Interviewer: A lone tryptophan sits among the loops of this site, along with several arginines and asparagines. The target is an ASCH domain-containing protein from Bacteroidales, and its partner is a 94-residue minibinder.

The target sequence is: MVTIRESDKIIFVNIKNSYEALRNNDRSNPLYRDSVYNCTIKYWRIANEKASAATHILGCYKGKVIEVVRIKSVSSVPSGEYAGRKIFEGIEERQSPYMGLDIRELFDRLANFNTKYWNF

The starting binder is: SQAEREAFRALVQAVRSYLRYLEGQPDSPQIRRARRRFRRLLRRLERAGPTAGGRAVAEEVMEALAEGDKEDKNDDAEDLMAHIRRMYRDLLAQ

The predicted pose of the binder on its target:
Amino acid sequence: MVTIRESDKIIFVNIKNSYEALRNNDRSNPLYRDSVYNCTIKYWRIANEKASAATHILGCYKGKVIEVVRIKSVSSVPSGEYAGRKIFEGIEERQSPYMGLDIRELFDRLANFNTKYWNF
Amino acid sequence: SQAEREAFRALVQAVRSYLRYLEGQPDSPQIRRARRRFRRLLRRLERAGPTAGGRAVAEEVMEALAEGDKEDKNDDAEDLMAHIRRMYRDLLAQ
Repeated sequence: MVTIRESDKIIFVNIKNSYEALRNNDRSNPLYRDSVYNCTIKYWRIANEKASAATHILGCYKGKVIEVVRIKSVSSVPSGEYAGRKIFEGIEERQSPYMGLDIRELFDRLANFNTKYWNF
Repeated sequence: SQAEREAFRALVQAVRSYLRYLEGQPDSPQIRRARRRFRRLLRRLERAGPTAGGRAVAEEVMEALAEGDKEDKNDDAEDLMAHIRRMYRDLLAQ
């Protein structure tokens, strides 16, 4: 079991549908993003307080972490379809101990979740 | 009109895609209800084609997408449904 550092304020995001659109090369799907990184960092409805406090955003597929991003900056979409949603730019950490973490051990209910928060 | 026929055909394809999305979701009473509803609407769209009857069914589809399954509270479902509604309206307006 991986121990999450107490200093890491983590947003877990459910990327199942965008990741499946990516894997199927379904570019006409409005959920499509062109990388696992982009599936993970955008476009999330997250309160400003949590967004600015977060240290990591982790992309989850079927209850497991498949992407780890250490957040460097947060911005809001200024207009259009995703206006007001957050983008979490950062550094991919492919060697993170959080890769492969089973979040079903951390949370009781995960069906159709959007976001989950840890250490906030 | 050509715009109406194009919008109708696009809506049929979008409903098919939405049903594939629903098939991939965790099973729940809400998801099962949505699948049944949109399967029935799709059959009616396909039988009617881009006729006056088919346009009436298309309006029922638009109402169903506007109502959505709010109990799911899933952003992806909301985004797909909003996209379909916007696409249909935009094609009709061209």

How do they meet?

Designer: Every structure here is computed, and every binding effect is predicted from those structures rather than measured. The binder mainly uses helix 4 and the preceding loop. Its Asp75, Glu78 and Asp79 pair with target arginines, while its Leu80 rests against target Pro30 and Leu31. The end of helix 1 and the following loop also touch the site.

Interviewer: Would Lys73→Leu with Asp76→Gln be a step backward for this binder?

Designer: Yes, predicted binding worsens sharply. In the starting binder, loop residue Lys73 makes a backbone hydrogen bond to target Asn114, and Asp76 on helix 4 hydrogen-bonds to target Asn17 while touching Leu31. The variant cannot be placed reliably, and I cannot separate the two changes. The start remains the incumbent, the best design so far, on which each new variant is built.

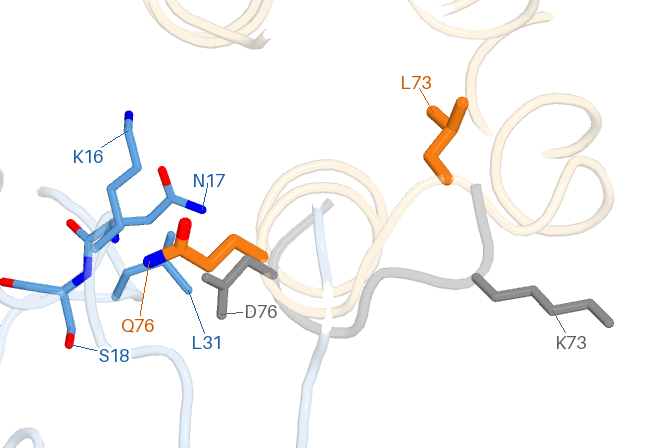
Asp76→Gln and Lys73→Leu are overlaid on the earlier pose, with old side chains gray, new ones orange, and target Lys16, Asn17, Ser18 and Leu31 blue. Only one of the repeated predictions is pictured each time, with dashes for its possible hydrogen bonds; the text follows the consensus of the predictions, so the two can differ.

Interviewer: Does Asp79→Gly with Arg86→Asp gain or lose affinity against the incumbent?

Designer: It loses a great deal of predicted affinity. Both changes remove salt-bridging side chains from helix 4: Asp79 pairs with target Arg85, and Arg86 with target Glu81. No dependable pose emerges, but glycine may also loosen the helix, and the new aspartate could repel that glutamate.

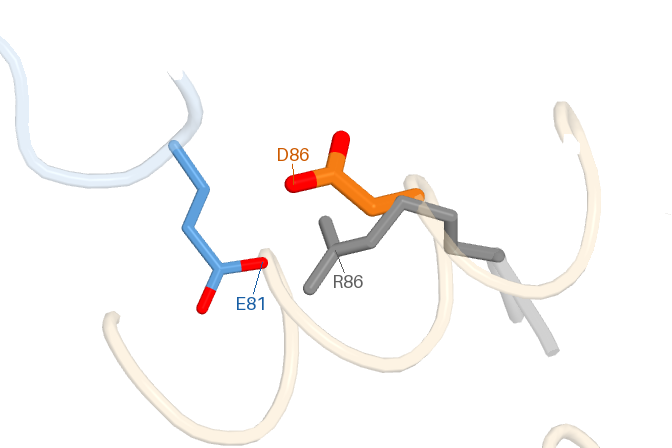
Arg86→Asp is shown beside target Glu81.

Interviewer: Is the Asn74→Gln variant a stronger binder?

Designer: No, it is predicted to be much weaker. The binder's Asn74 hydrogen-bonds from its loop to the backbone of target Asn112. Glutamine keeps the amide but adds a carbon, which may put it out of register, although the variant's own contacts are uncertain.

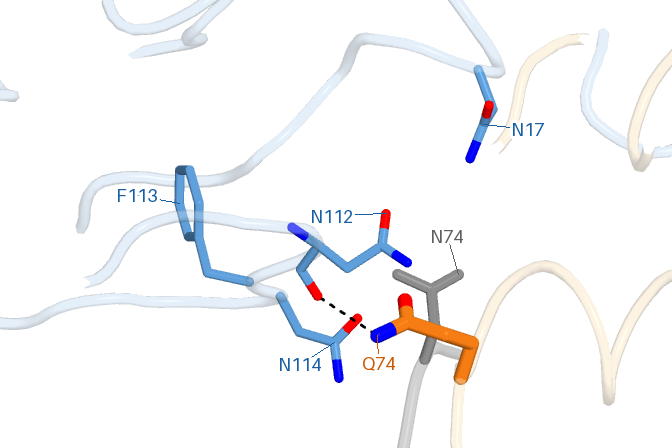
Asn74→Gln is shown with target Asn17, Asn112, Phe113 and Asn114.

Interviewer: Would His83→Tyr set the binder back?

Designer: Yes, modelled binding worsens. His83, on binder helix 4, lies against target Pro30. Tyrosine's larger ring may fit less comfortably, but there is no trustworthy pose to confirm that.

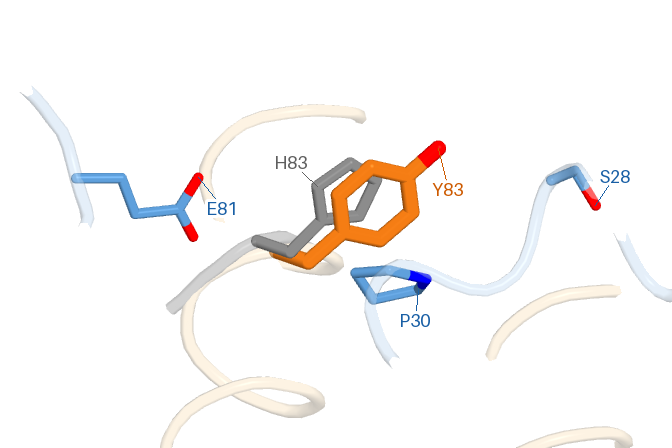
His83→Tyr appears with target Ser28, Pro30 and Glu81.

Interviewer: Explain whether combining Lys73→Tyr, Asp76→Asn and Arg86→Lys gains or loses affinity.

Designer: Computed affinity falls steeply. The original residues contact target Asn114, Asn17 and Glu81, respectively, and the variant finds no convincing placement. Asparagine keeps aspartate's shape without its charge, which may matter, but three simultaneous changes obscure the cause.

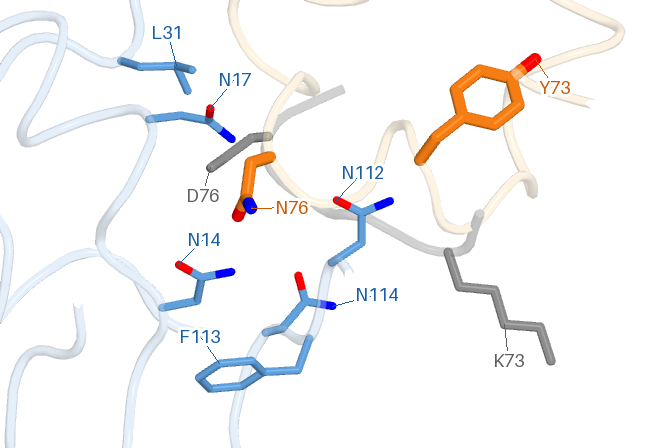
Asp76→Asn and Lys73→Tyr are overlaid on the earlier pose near target Asn17, Leu31, Asn112 and Asn114.

Interviewer: Does Pro26→Ser with Arg86→Lys make a stronger binder?

Designer: Yes, stronger by prediction, and it becomes the incumbent. In the loop after helix 1, proline's packing against target Ala111 and Asn112 gives way to a backbone hydrogen bond with Asn112. Serine may let that loop settle more freely. The binder's Lys86 has no lasting contact, so the salt bridge to target Glu81 looks dispensable. Neither change can take sole credit.

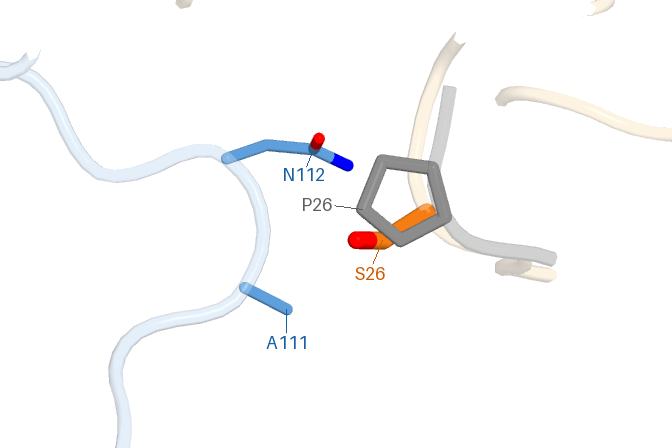
Pro26→Ser is shown beside target Ala111 and Asn112.

Interviewer: Would Ser26→Pro, Asn74→Ser and Asp75→Glu together be a step backward?

Designer: Yes, a large one in predicted binding. The incumbent's Ser26 and Asn74 both hydrogen-bond to target Asn112, while its Asp75 engages target Arg45 and Asn114. All those contacts are at risk, but without a reliable pose I cannot say which fails.

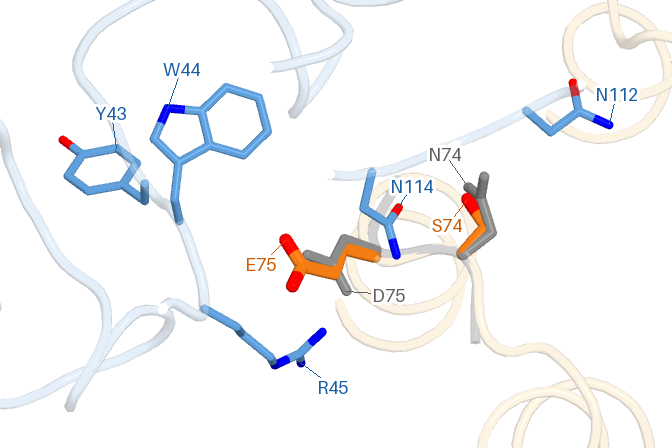
Asp75→Glu and Asn74→Ser are overlaid on the earlier pose near target Trp44, Arg45, Asn112 and Asn114.

Interviewer: Does Asp75→Glu alone gain or lose affinity?

Designer: It is predicted to lose heavily. On helix 4, Asp75 forms a salt bridge with target Arg45 and a backbone hydrogen bond with target Asn114. Glutamate leaves the pose unresolved despite keeping the charge, suggesting that a carboxylate held farther out suits this spot poorly.

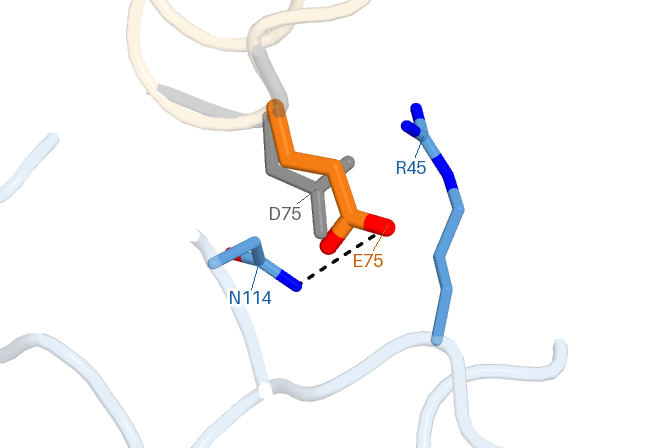
Asp75→Glu appears with target Arg45 and Asn114.

Interviewer: Is the Ser26→Met variant a stronger binder?

Designer: Yes, it is modelled as stronger and becomes the incumbent. Methionine gives up serine's backbone bond to target Asn112 and makes no persistent contact itself. Elsewhere, binder Arg20 gains a salt bridge to target Asp26, and binder Asn74 settles against target Asn112. Hydrogen bonds from binder Gln25 and Lys73 disappear. The benefit may be indirect, since methionine's contacts do not explain it.

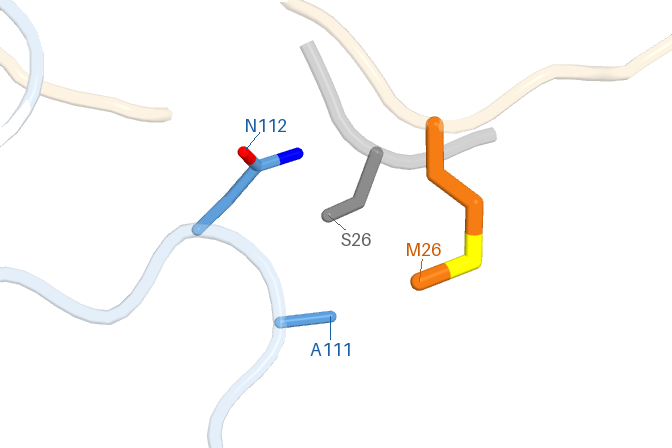
Ser26→Met is shown with target Ala111 and Asn112.

Interviewer: Would Glu4→Arg, Asp75→Arg and Met81→Arg be a step backward?

Designer: No, a predicted step forward, and all three join the incumbent. Arg75 gives up aspartate's salt bridge but keeps the backbone bond to target Asn114. It also hydrogen-bonds to the backbone of target Lys42 and Tyr43, and lies against Arg45, Arg85 and that tryptophan, Trp44. Its long side chain and multiple donors may outweigh repulsion from nearby target Arg33 and Arg85. Binder Asp72 and Asn74 gain bonds to target Asn112 too. Arg4 on helix 1 and Arg81 on helix 4 make no sustained contact, though either could contribute.

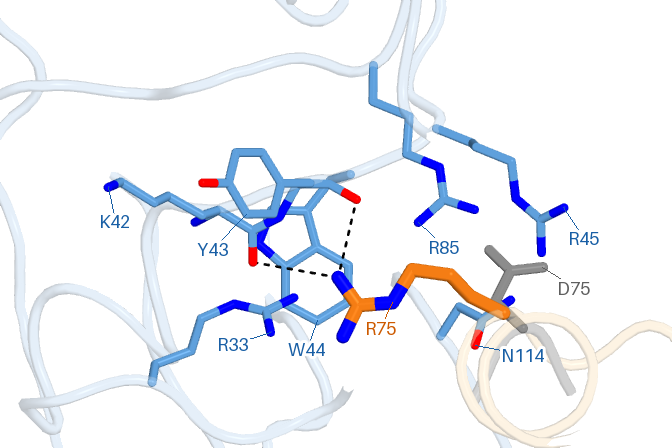
Asp75→Arg is shown among target Arg33, Lys42, Tyr43, Trp44, Arg45, Arg85 and Asn114.

Interviewer: Does Tyr21→Asn with Asp79→Glu gain or lose affinity?

Designer: It loses much of its expected affinity. Tyr21, on binder helix 1, touches target Asn17 and hydrogen-bonds to Asn112, while binder Asp79 pairs with target Arg85. Asparagine may be too small to replace the ring, and glutamate may misplace the charge, but the new arrangement is uncertain.

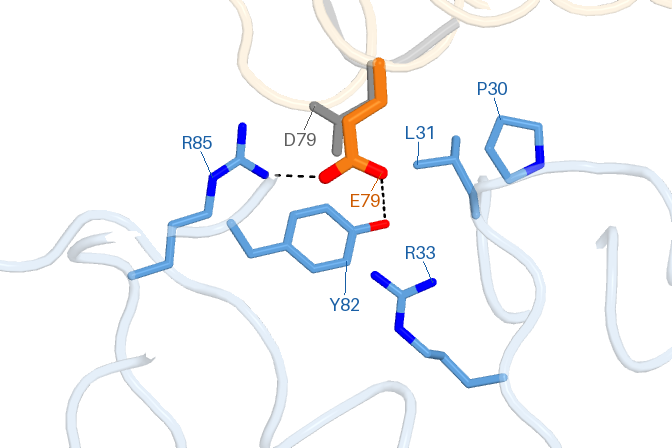
Asp79→Glu appears with target Pro30, Leu31, Arg33, Tyr82 and Arg85.

Interviewer: Is the variant with Gln13→Arg, Asn74→Lys and Leu80→Tyr stronger?

Designer: No, its predicted binding is weaker. Position 13 on helix 1 only grazes the target either way. Lys74 still touches target Asn112 but loses asparagine's hydrogen bonds to Asn112 and Asn114. Tyr80 keeps leucine's packing partners and adds a hydrogen bond to target Asn29, while binder Tyr21, Asp72 and Arg75 lose contacts. Those losses plausibly outweigh the additions.

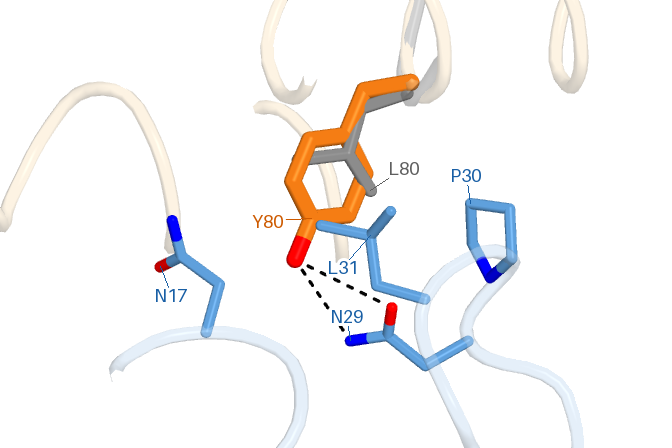
Leu80→Tyr is shown with target Asn17, Asn29, Pro30 and Leu31.

Interviewer: Would Gly24→Tyr with Asp76→His be a setback?

Designer: Yes, modelled binding worsens greatly, leaving no credible pose. Gly24, ending binder helix 1, only brushes target Lys16, whereas binder Asp76 nestles against target Asn17 and Leu31. Tyrosine might disturb the helix end, or histidine might break the hydrogen bond to Asn17.

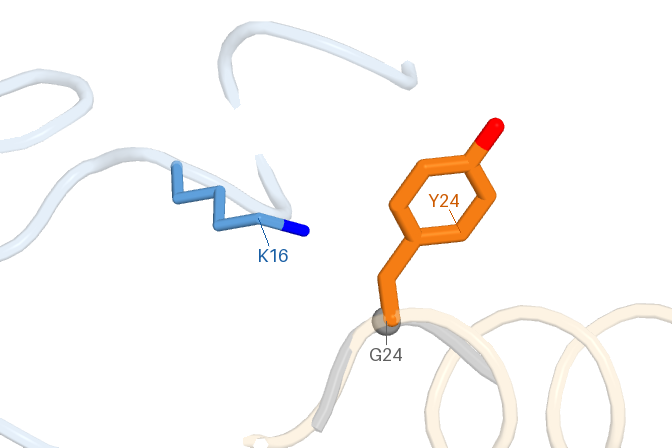
Gly24→Tyr is overlaid on the earlier pose beside target Lys16.

Interviewer: Explain whether Gln13→Arg, Gln25→Phe and Asp79→Ser together gain or lose affinity.

Designer: They lose predicted affinity by a wide margin. Arg13 remains peripheral, and Phe25 in the loop makes fuller contact with target Asn112 than glutamine does. Ser79 reduces the salt bridge with target Arg85 to a hydrogen bond, and binder Asp72 loses its bond to target Asn112. The missing charge is a reasonable suspect, though it is not isolated.

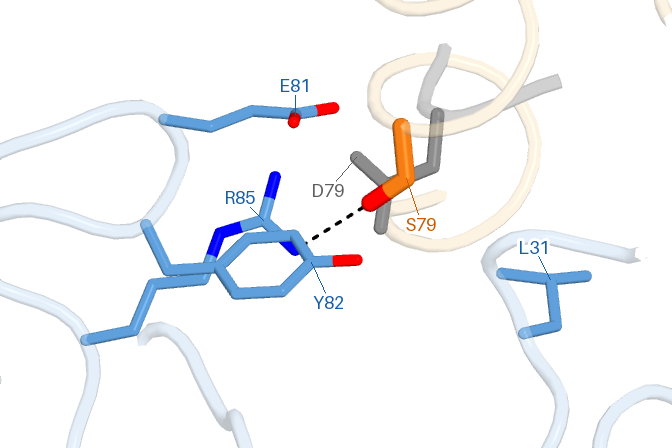
Asp79→Ser appears with target Leu31, Glu81, Tyr82 and Arg85.

Interviewer: Does Arg20→Lys with Arg75→Lys bind more strongly?

Designer: No, it is expected to bind more weakly. Lys20 on helix 1 preserves the salt bridge to target Asp26. Lys75 still contacts target Trp44 and Asn114, but loses the bonds to the backbone of Lys42 and Tyr43 while staying near positively charged Arg85. Binder Asp72 and Asn74 also lose bonds, despite new contacts elsewhere. I infer that arginine's branched head offers something at position 75 that charge alone cannot.

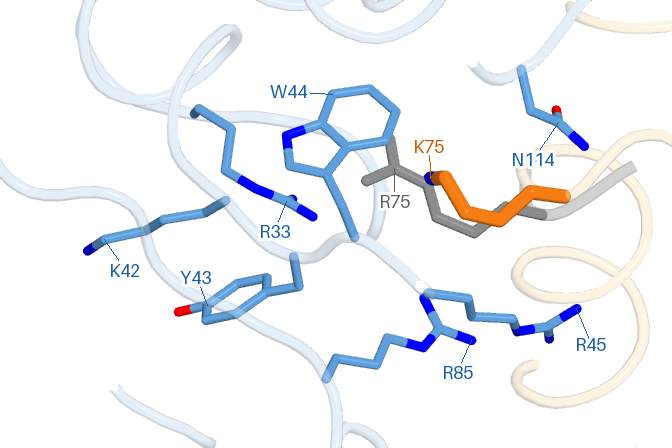
Arg75→Lys is shown among target Arg33, Lys42, Tyr43, Trp44, Arg45, Arg85 and Asn114.

Interviewer: Would Asp76→Asn alone be a step backward?

Designer: Yes, computed binding is far worse. Asparagine retains both the hydrogen bond to target Asn17 and the packing against Asn17 and Leu31. However, binder Asp72 and Asn74 lose contacts with target Asn112, while binder Asp79 now touches target Leu31. The charge at position 76 may help align the neighboring loop.

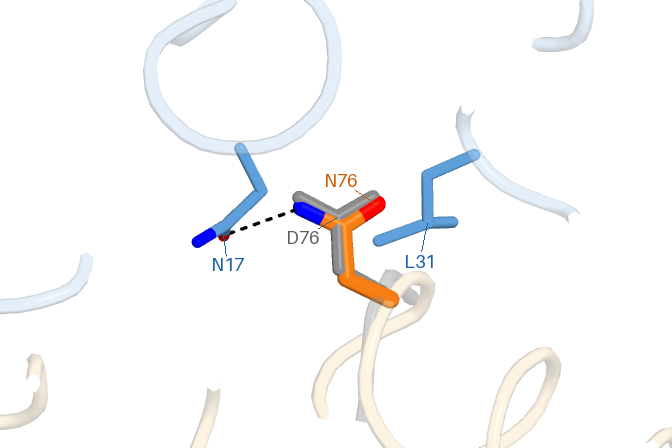
Asp76→Asn is shown beside target Asn17 and Leu31.

Interviewer: Do Ala3→Glu, Arg75→Pro and Leu80→Phe gain or lose affinity?

Designer: They lose affinity in the prediction. Position 3 on helix 1 has no regular target contact before or after. Pro75 touches target Arg45 and Asn114 but lacks arginine's hydrogen bonds, and Phe80 extends its packing to target Asn29. Binder Asp72 and Asn74 again lose contacts with target Asn112, so extra bulk seems a poor exchange for polar bonds.

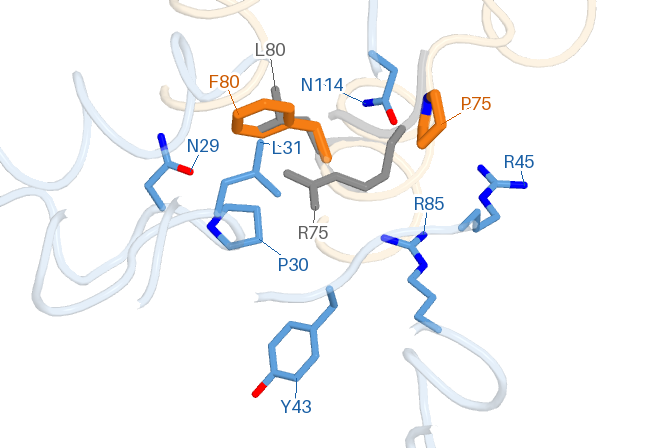
Arg75→Pro and Leu80→Phe appear with target Asn29, Pro30, Leu31, Arg45 and Asn114.

Interviewer: Is the variant with only Leu80→Phe a stronger binder?

Designer: No, it is predicted to be far weaker. Phenylalanine keeps leucine's contacts with target Pro30 and Leu31 and adds Asn29, yet the same loop contacts with target Asn112 vanish. Since the tyrosine variant also fares worse, a large ring may nudge helix 4 out of position. The contacts do not explain why the preceding combination suffers less.

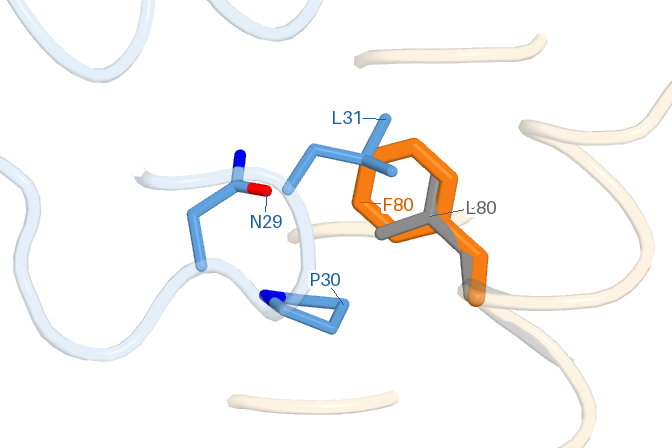
Leu80→Phe is shown with target Asn29, Pro30 and Leu31.

Interviewer: Which design comes out best overall?

Designer: The incumbent carrying Glu4→Arg, Pro26→Met, Asp75→Arg, Met81→Arg and Arg86→Lys. Its predicted binding is far better than the start's, and its interface is modelled with confidence.

Its sequence is: SQARREAFRALVQAVRSYLRYLEGQMDSPQIRRARRRFRRLLRRLERAGPTAGGRAVAEEVMEALAEGDKEDKNRDAEDLRAHIRKMYRDLLAQ

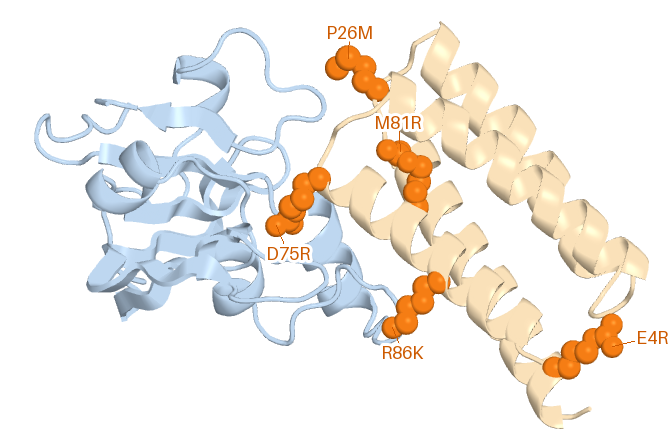
The final complex shows the target in pale blue and the binder in pale orange, with side chains that differ from the start as orange spheres.

Interviewer: What does this target want from a binder?

Designer: The predictions favor a closely fitted polar face on helix 4. At binder position 75, they favor arginine, which lies against target Trp44 and reaches the backbone of Lys42 and Tyr43 despite the positive surroundings. Around it, the favored binder keeps Asp76 for target Asn17, Glu78 for target Arg45, and Asp79 for target Arg85. Its moderately sized Leu80 and His83 cover the patch around target Pro30.

They also favor hydrogen bonds to target Asn112 from binder Tyr21, Asp72 and Asn74, with a positive residue at position 20 facing target Asp26. Methionine is preferred to serine at binder position 26, apparently indirectly.

They argue against larger aromatic rings at binder positions 80 and 83, replacing Asn74, putting glutamate at 75, or neutralizing Asp76. Replacing Asp79 also looks risky, though that evidence comes only from combined changes. On this surface, even a conservative change can carry a large predicted cost, and an added contact is worth weighing against what the binder loses around target Asn112.